# Mutating a minibinder against a Bacillaceae glycosyltransferase

The surface that the binder covered on this Bacillaceae glycosyltransferase was built from several helices and their neighbouring loops, with hydrophobic side chains lying among polar and charged ones. The binder was a three-helix protein of 65 residues.

Target: MIFVILGTQRFPMNRVIDEIDSLIEKGFLKREEVIIQNGYSKDSKYSTCYQMIGEEKFDDLLSRSNLIITHGGTSSIIKALRSNKKTIIVPRKAVFAEHVDDHQKEICEIFKNEGFAEVIEDIKELEDVIKRVQCNKYNELNLSNQLPNYILNNVLGIN

Starting binder: SRRERALKFYRFLLENGHKYYSPAEIIVLMAILRDIIRREEGGEGGEDFEEEFEEEFREERRRRQ

Every structure here, and every gain, loss or lack of change, is a computational estimate rather than a measurement. Each variant was compared with its parent, the best design up to that point. Mutations always refer to the binder.

## p.Leu33Asp and p.Glu47Gln

Binder Leu33, in helix 2, rested against target Leu156, while Glu47, in helix 3, hydrogen-bonded to the target's Thr8–Gln9 segment. Predicted binding was essentially unchanged, and the parent stayed. Asp33 had no stable partner, whereas Gln47 still reached both Thr8 and Gln9. Neither original side chain seemed essential.

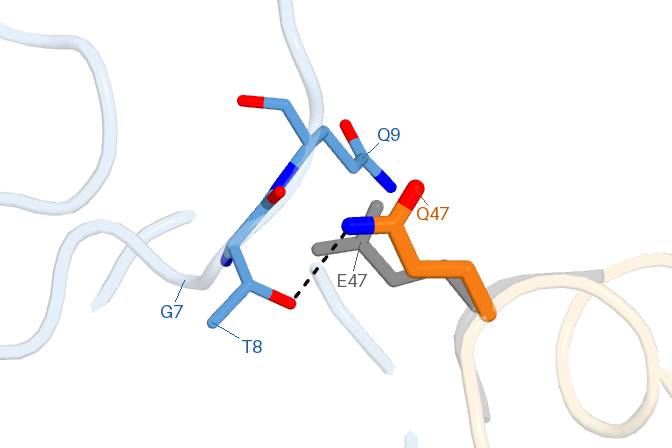
The p.Glu47Gln site by target Thr8 and Gln9, with the old side chain gray, the new one orange and target residues blue. Only one of the repeated predictions is pictured each time, with dashes for its possible hydrogen bonds; the discussion ignores those that don't recur across predictions.

## p.Phe57Met

Phe57, in binder helix 3, lay against target Ile110. Methionine was predicted to weaken binding and was dropped. The variant could not be placed reliably; perhaps a flexible chain covered the isoleucine less well than a rigid ring.

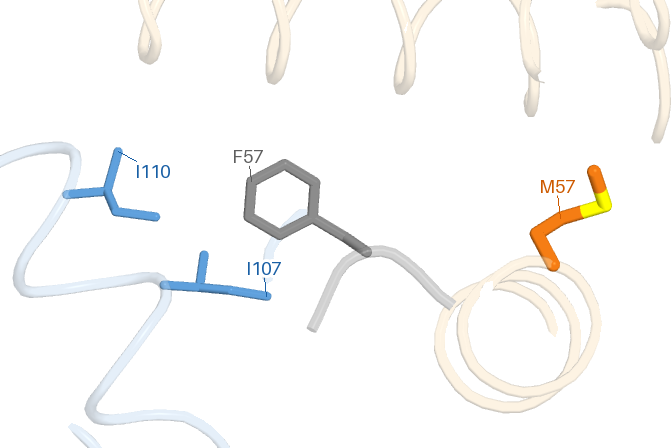
The p.Phe57Met variant laid onto the parent's pose, near target Ile107 and Ile110.

## p.Arg2Ala and p.Glu50Val

Binder Arg2 hydrogen-bonded to the backbone of target Val155 and Leu156, and Glu50 to that of Thr74 and Ser75. The modelled interaction got weaker, so the pair was discarded. Ala2 made no lasting contact, and Val50 merely leaned on Thr74. Losing backbone hydrogen bonds at either site could have been responsible.

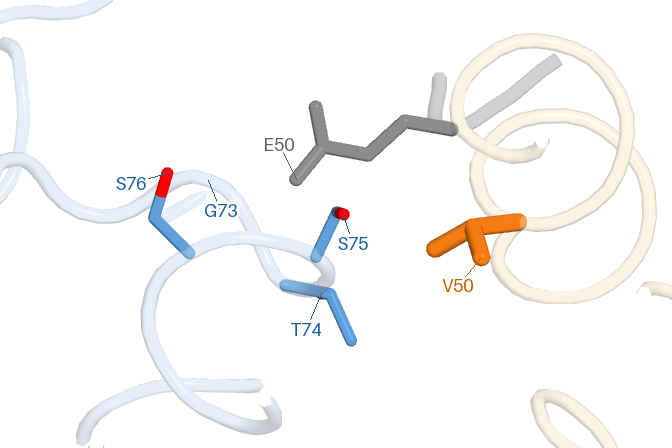
The p.Glu50Val site beside target Gly73, Thr74, Ser75 and Ser76.

## p.Ala24Trp

Ala24, early in binder helix 2, sat against target Phe111 and Phe116, its backbone hydrogen-bonded to Glu114. Tryptophan was predicted to weaken binding sharply and was rejected. No dependable binding mode emerged, probably because an indole could not fit where a methyl group had.

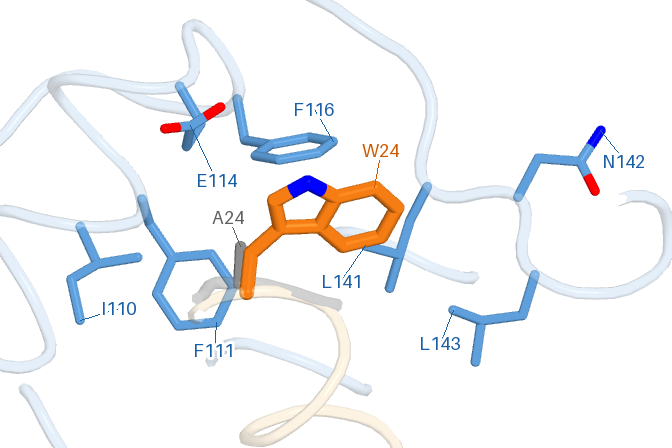
The p.Ala24Trp site among target residues including Phe111, Glu114 and Phe116.

## p.Ala24Gln and p.Arg61Tyr

This variant replaced the same alanine along with binder Arg61, which formed a salt bridge with target Glu106 and touched Ile110. The modelled interaction became much weaker, and the parent stood. The binder's placement was again uncertain. Crowding at position 24 would fit the tryptophan result, but removing the salt bridge may also have mattered.

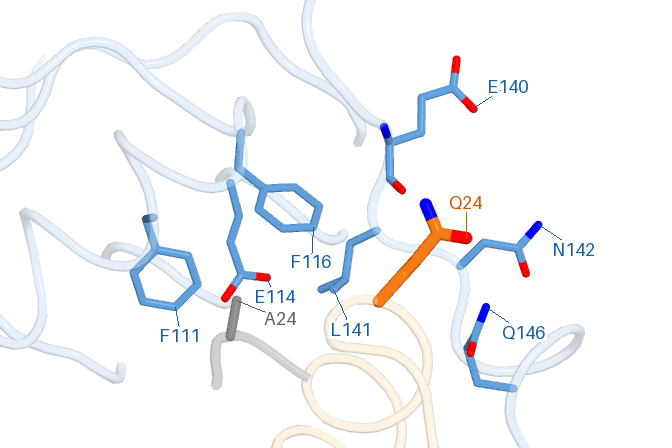
The p.Ala24Gln site, laid onto the parent's pose, near target Phe111, Glu114 and Phe116.

## p.Ser22Phe and p.Glu47Pro

Ser22, in the binder loop before helix 2, hydrogen-bonded to target Glu114; Glu47 engaged target Thr8 and Gln9. Together the mutations were predicted to weaken binding, and neither was kept. Phe22 only grazed Glu114, and Pro47 had no consistent partner. The missing hydroxyl or a proline-strained helix could explain the loss.

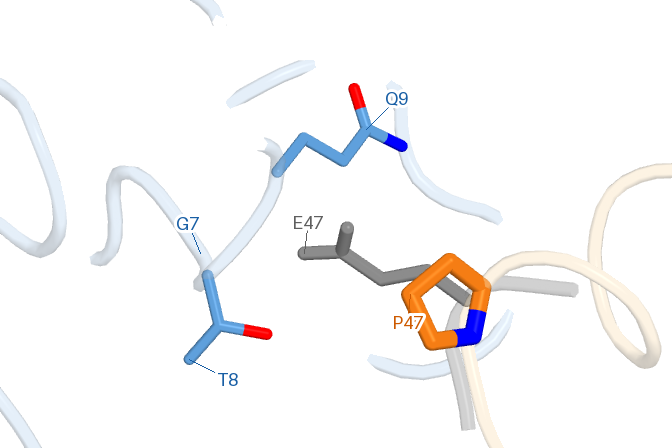
The p.Glu47Pro site next to target Gly7, Thr8 and Gln9.

## p.Tyr21His

Binder Tyr21, in the same loop, lay across target Gln146 and Leu147. Histidine left predicted binding about level and was not adopted. It just brushed target Tyr150, suggesting that the tyrosine's packing was dispensable in this parent.

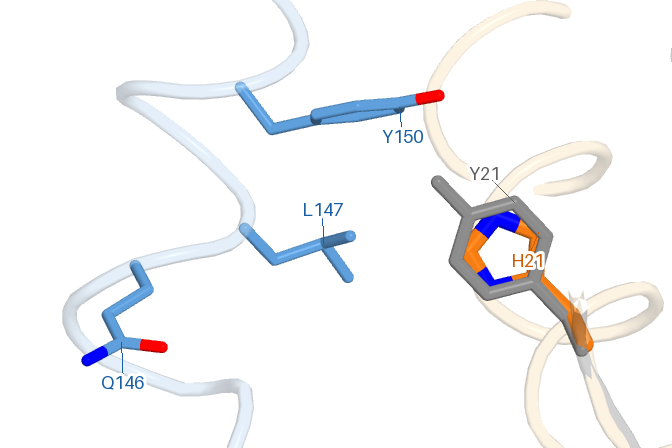
The p.Tyr21His site with target Gln146, Leu147 and Tyr150.

## p.Arg58Tyr

Arg58, in binder helix 3, hydrogen-bonded to the backbone of target His103 and touched Glu106. The modelled interaction hardly changed, so the parent remained. Tyr58 settled against Glu106, while binder Arg61 lost its salt bridge there. These polar contacts apparently added little, or the ring compensated.

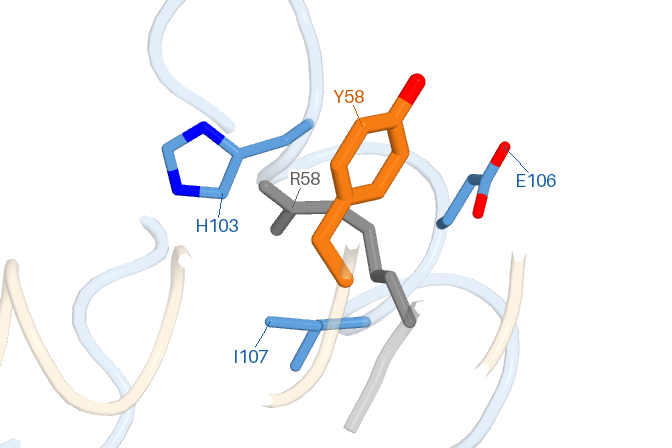
The p.Arg58Tyr site near target His103, Glu106 and Ile107.

## p.Phe57Glu

Here a carboxylate replaced the binder ring that covered target Ile110. Predicted binding weakened, and the mutation was set aside. As with methionine, no reliable arrangement was found. Charge suits an isoleucine surface poorly, but the shared explanation was probably loss of the ring.

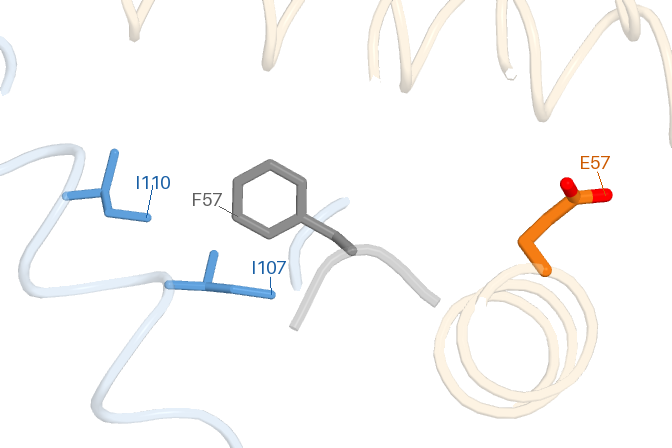
The p.Phe57Glu variant laid onto the parent's pose, by target Ile107 and Ile110.

## p.Tyr21Phe and p.Ile36Val

Binder Tyr21 contacted target Gln146 and Leu147, and Ile36, in helix 2, contacted Leu156. The pair had no clear effect on predicted binding and was not carried forward. Phe21 still met Leu147 and Val36 still met Leu156, so these conservative trims seemingly preserved enough hydrophobic contact.

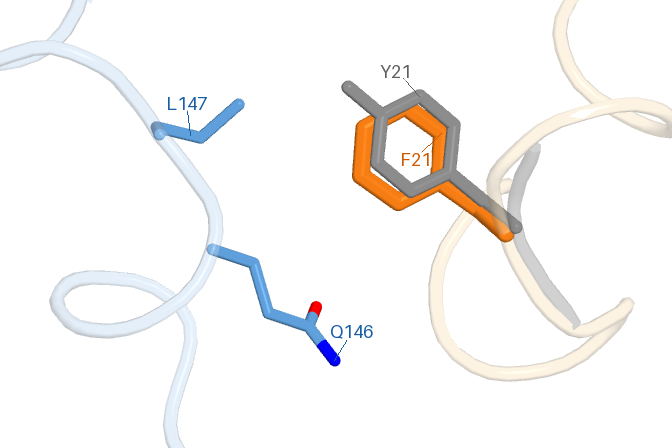
The p.Tyr21Phe site against target Gln146 and Leu147.

## p.Glu47Ala

This mutation removed the binder carboxylate that reached toward target Thr8 and Gln9. Modelled binding stayed much the same, as did the parent. Ala47 held no persistent contact, implying that these hydrogen bonds were worth little, perhaps because water could replace them.

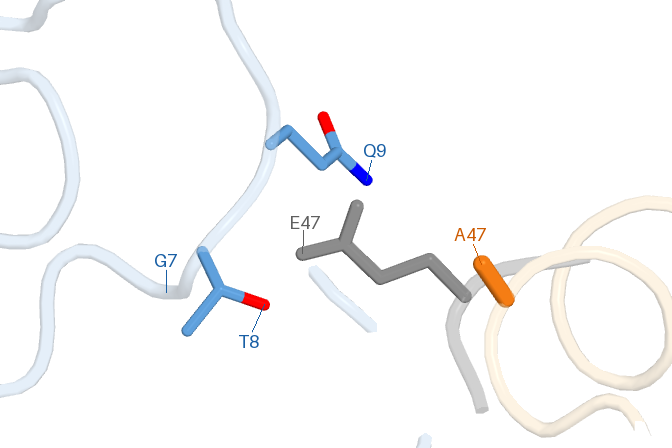
The p.Glu47Ala site facing target Gly7, Thr8 and Gln9.

## p.Ala31His and p.Ile32Thr

In binder helix 2, Ala31 scarcely reached target Ile78, and Ile32 lay against Arg82. The pair was predicted to strengthen binding and became the new parent. His31 spread across target Thr74, Ser75 and Ile78, and Thr32 hydrogen-bonded to Arg82. The ring plausibly filled unused space while the hydroxyl gave the arginine a polar partner, though neither mutation was tested alone.

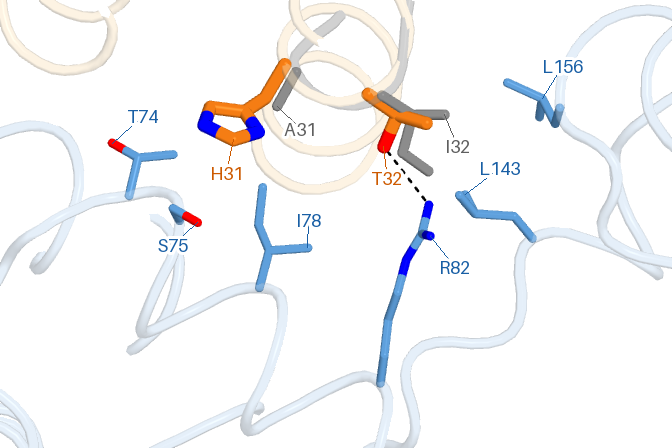
The p.Ala31His and p.Ile32Thr sites with target residues including Thr74, Ser75, Ile78 and Arg82.

## p.Leu33Thr

In this parent, binder Leu33 only skimmed target Val155 and Leu156. With threonine the modelled interaction got stronger, and the mutation was carried forward. Thr33 itself hardly reached Leu156, so its own contacts did not explain the gain. Elsewhere, binder Phe9 gained contact with target Val155 and binder Tyr21 hydrogen-bonded to the backbone of target Gln146, while Thr32 lost its bond to Arg82. A small resettling of the binder may have helped.

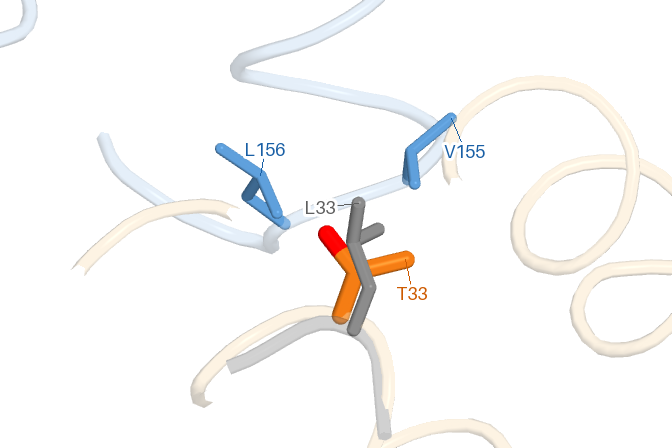
The p.Leu33Thr site near target Val155 and Leu156.

## p.Val28Glu and p.Arg62Ser

Val28, in binder helix 2, nestled among target Ile78, Phe111 and Leu141; Arg62, in helix 3, had no regular partner. A large drop in predicted binding ruled the variant out. The binder shifted, with Glu28 forming a salt bridge to target Arg82 and touching Ser144 and Leu147, while Ser62 stayed unengaged. Putting charge into a hydrophobic pocket was the likelier cause, although it was not isolated.

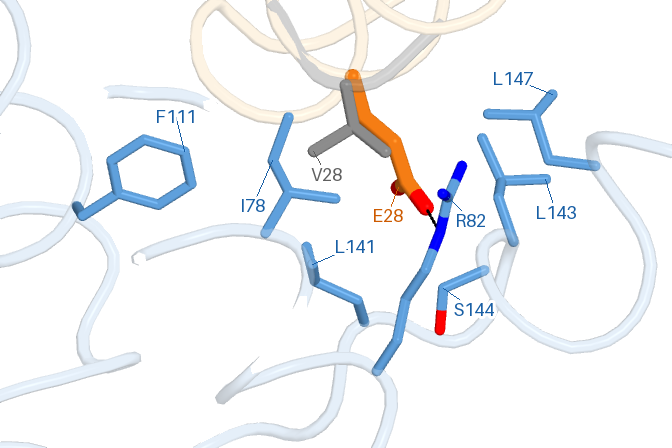
The p.Val28Glu site amid target residues including Ile78, Arg82, Phe111 and Leu141.

## p.Phe9Tyr and p.Glu50Val

Phe9, in binder helix 1, covered target Leu147, Ile151 and Val155, while Glu50 now only brushed Thr74 and Ser75. These mutations were predicted to weaken binding and were not retained. Tyr9 kept only Val155, and Val50 had no stable contact. The hydroxyl may have suited this greasy patch poorly, but valine at 50 had also appeared in an earlier weakened variant.

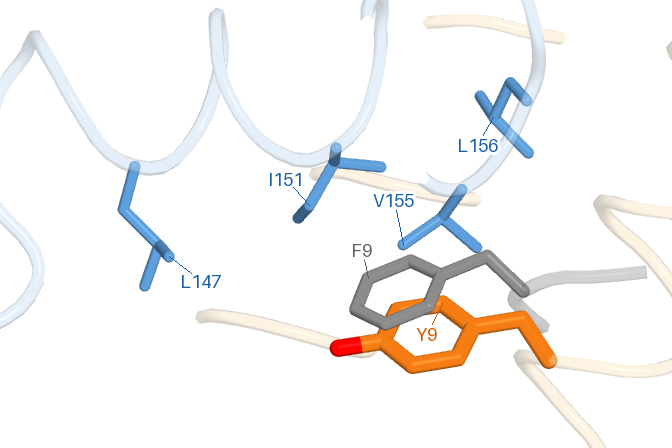
The p.Phe9Tyr site beside target Leu147, Ile151, Val155 and Leu156.

## p.Tyr20Pro

Tyr20, at the end of binder helix 1, made only glancing contact with target Gln146. The modelled interaction became far weaker, and the parent was kept. Pro20 had no lasting partner, and binder Arg2, Arg5 and Tyr21 lost hydrogen bonds to the target backbone. Proline probably distorted the helix end and the following loop.

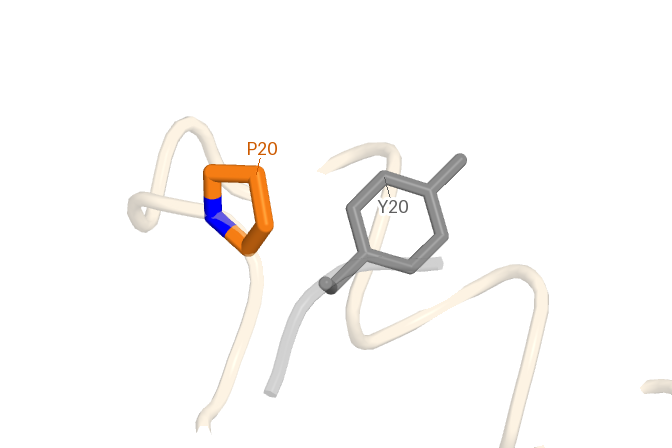
The p.Tyr20Pro site, with no target residue close enough to be drawn.

## The final design and what the target wants

The best design carried p.Ala31His, p.Ile32Thr and p.Leu33Thr. It was predicted to bind much more strongly than the starting binder, with a confidently modelled interface.

Final binder: SRRERALKFYRFLLENGHKYYSPAEIIVLMHTTRDIIRREEGGEGGEDFEEEFEEEFREERRRRQ

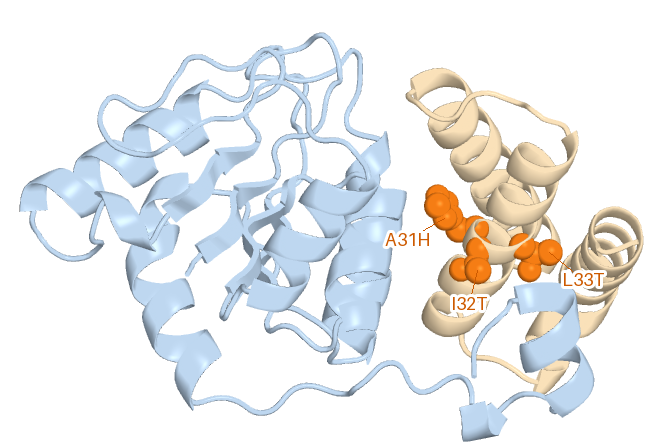
The final complex, target pale blue and binder pale orange, with side chains that differ from the start as orange spheres.

The predictions favored a close hydrophobic fit: tiny binder Ala24 against target Phe111 and Phe116, nonpolar Val28 among target Ile78, Phe111 and Leu141, and aromatic Phe57 over target Ile107 and Ile110. Binder Phe9 on target Leu147, Ile151 and Val155 also looked worth keeping, as did Ser22 bonded to target Glu114, though the evidence for Phe9, Ser22 and Val28 came from paired mutations.

Further along helix 2, the models preferred His31 over target Thr74, Ser75 and Ile78, followed by small, polar threonines at 32 and 33. Binder positions 21, 36, 47 and 58 tolerated some change. The predictions argued against bulk at 24, charge at 28, loss of the ring at 57 and proline at 20, and, less certainly, against proline at 47 and valine at 50.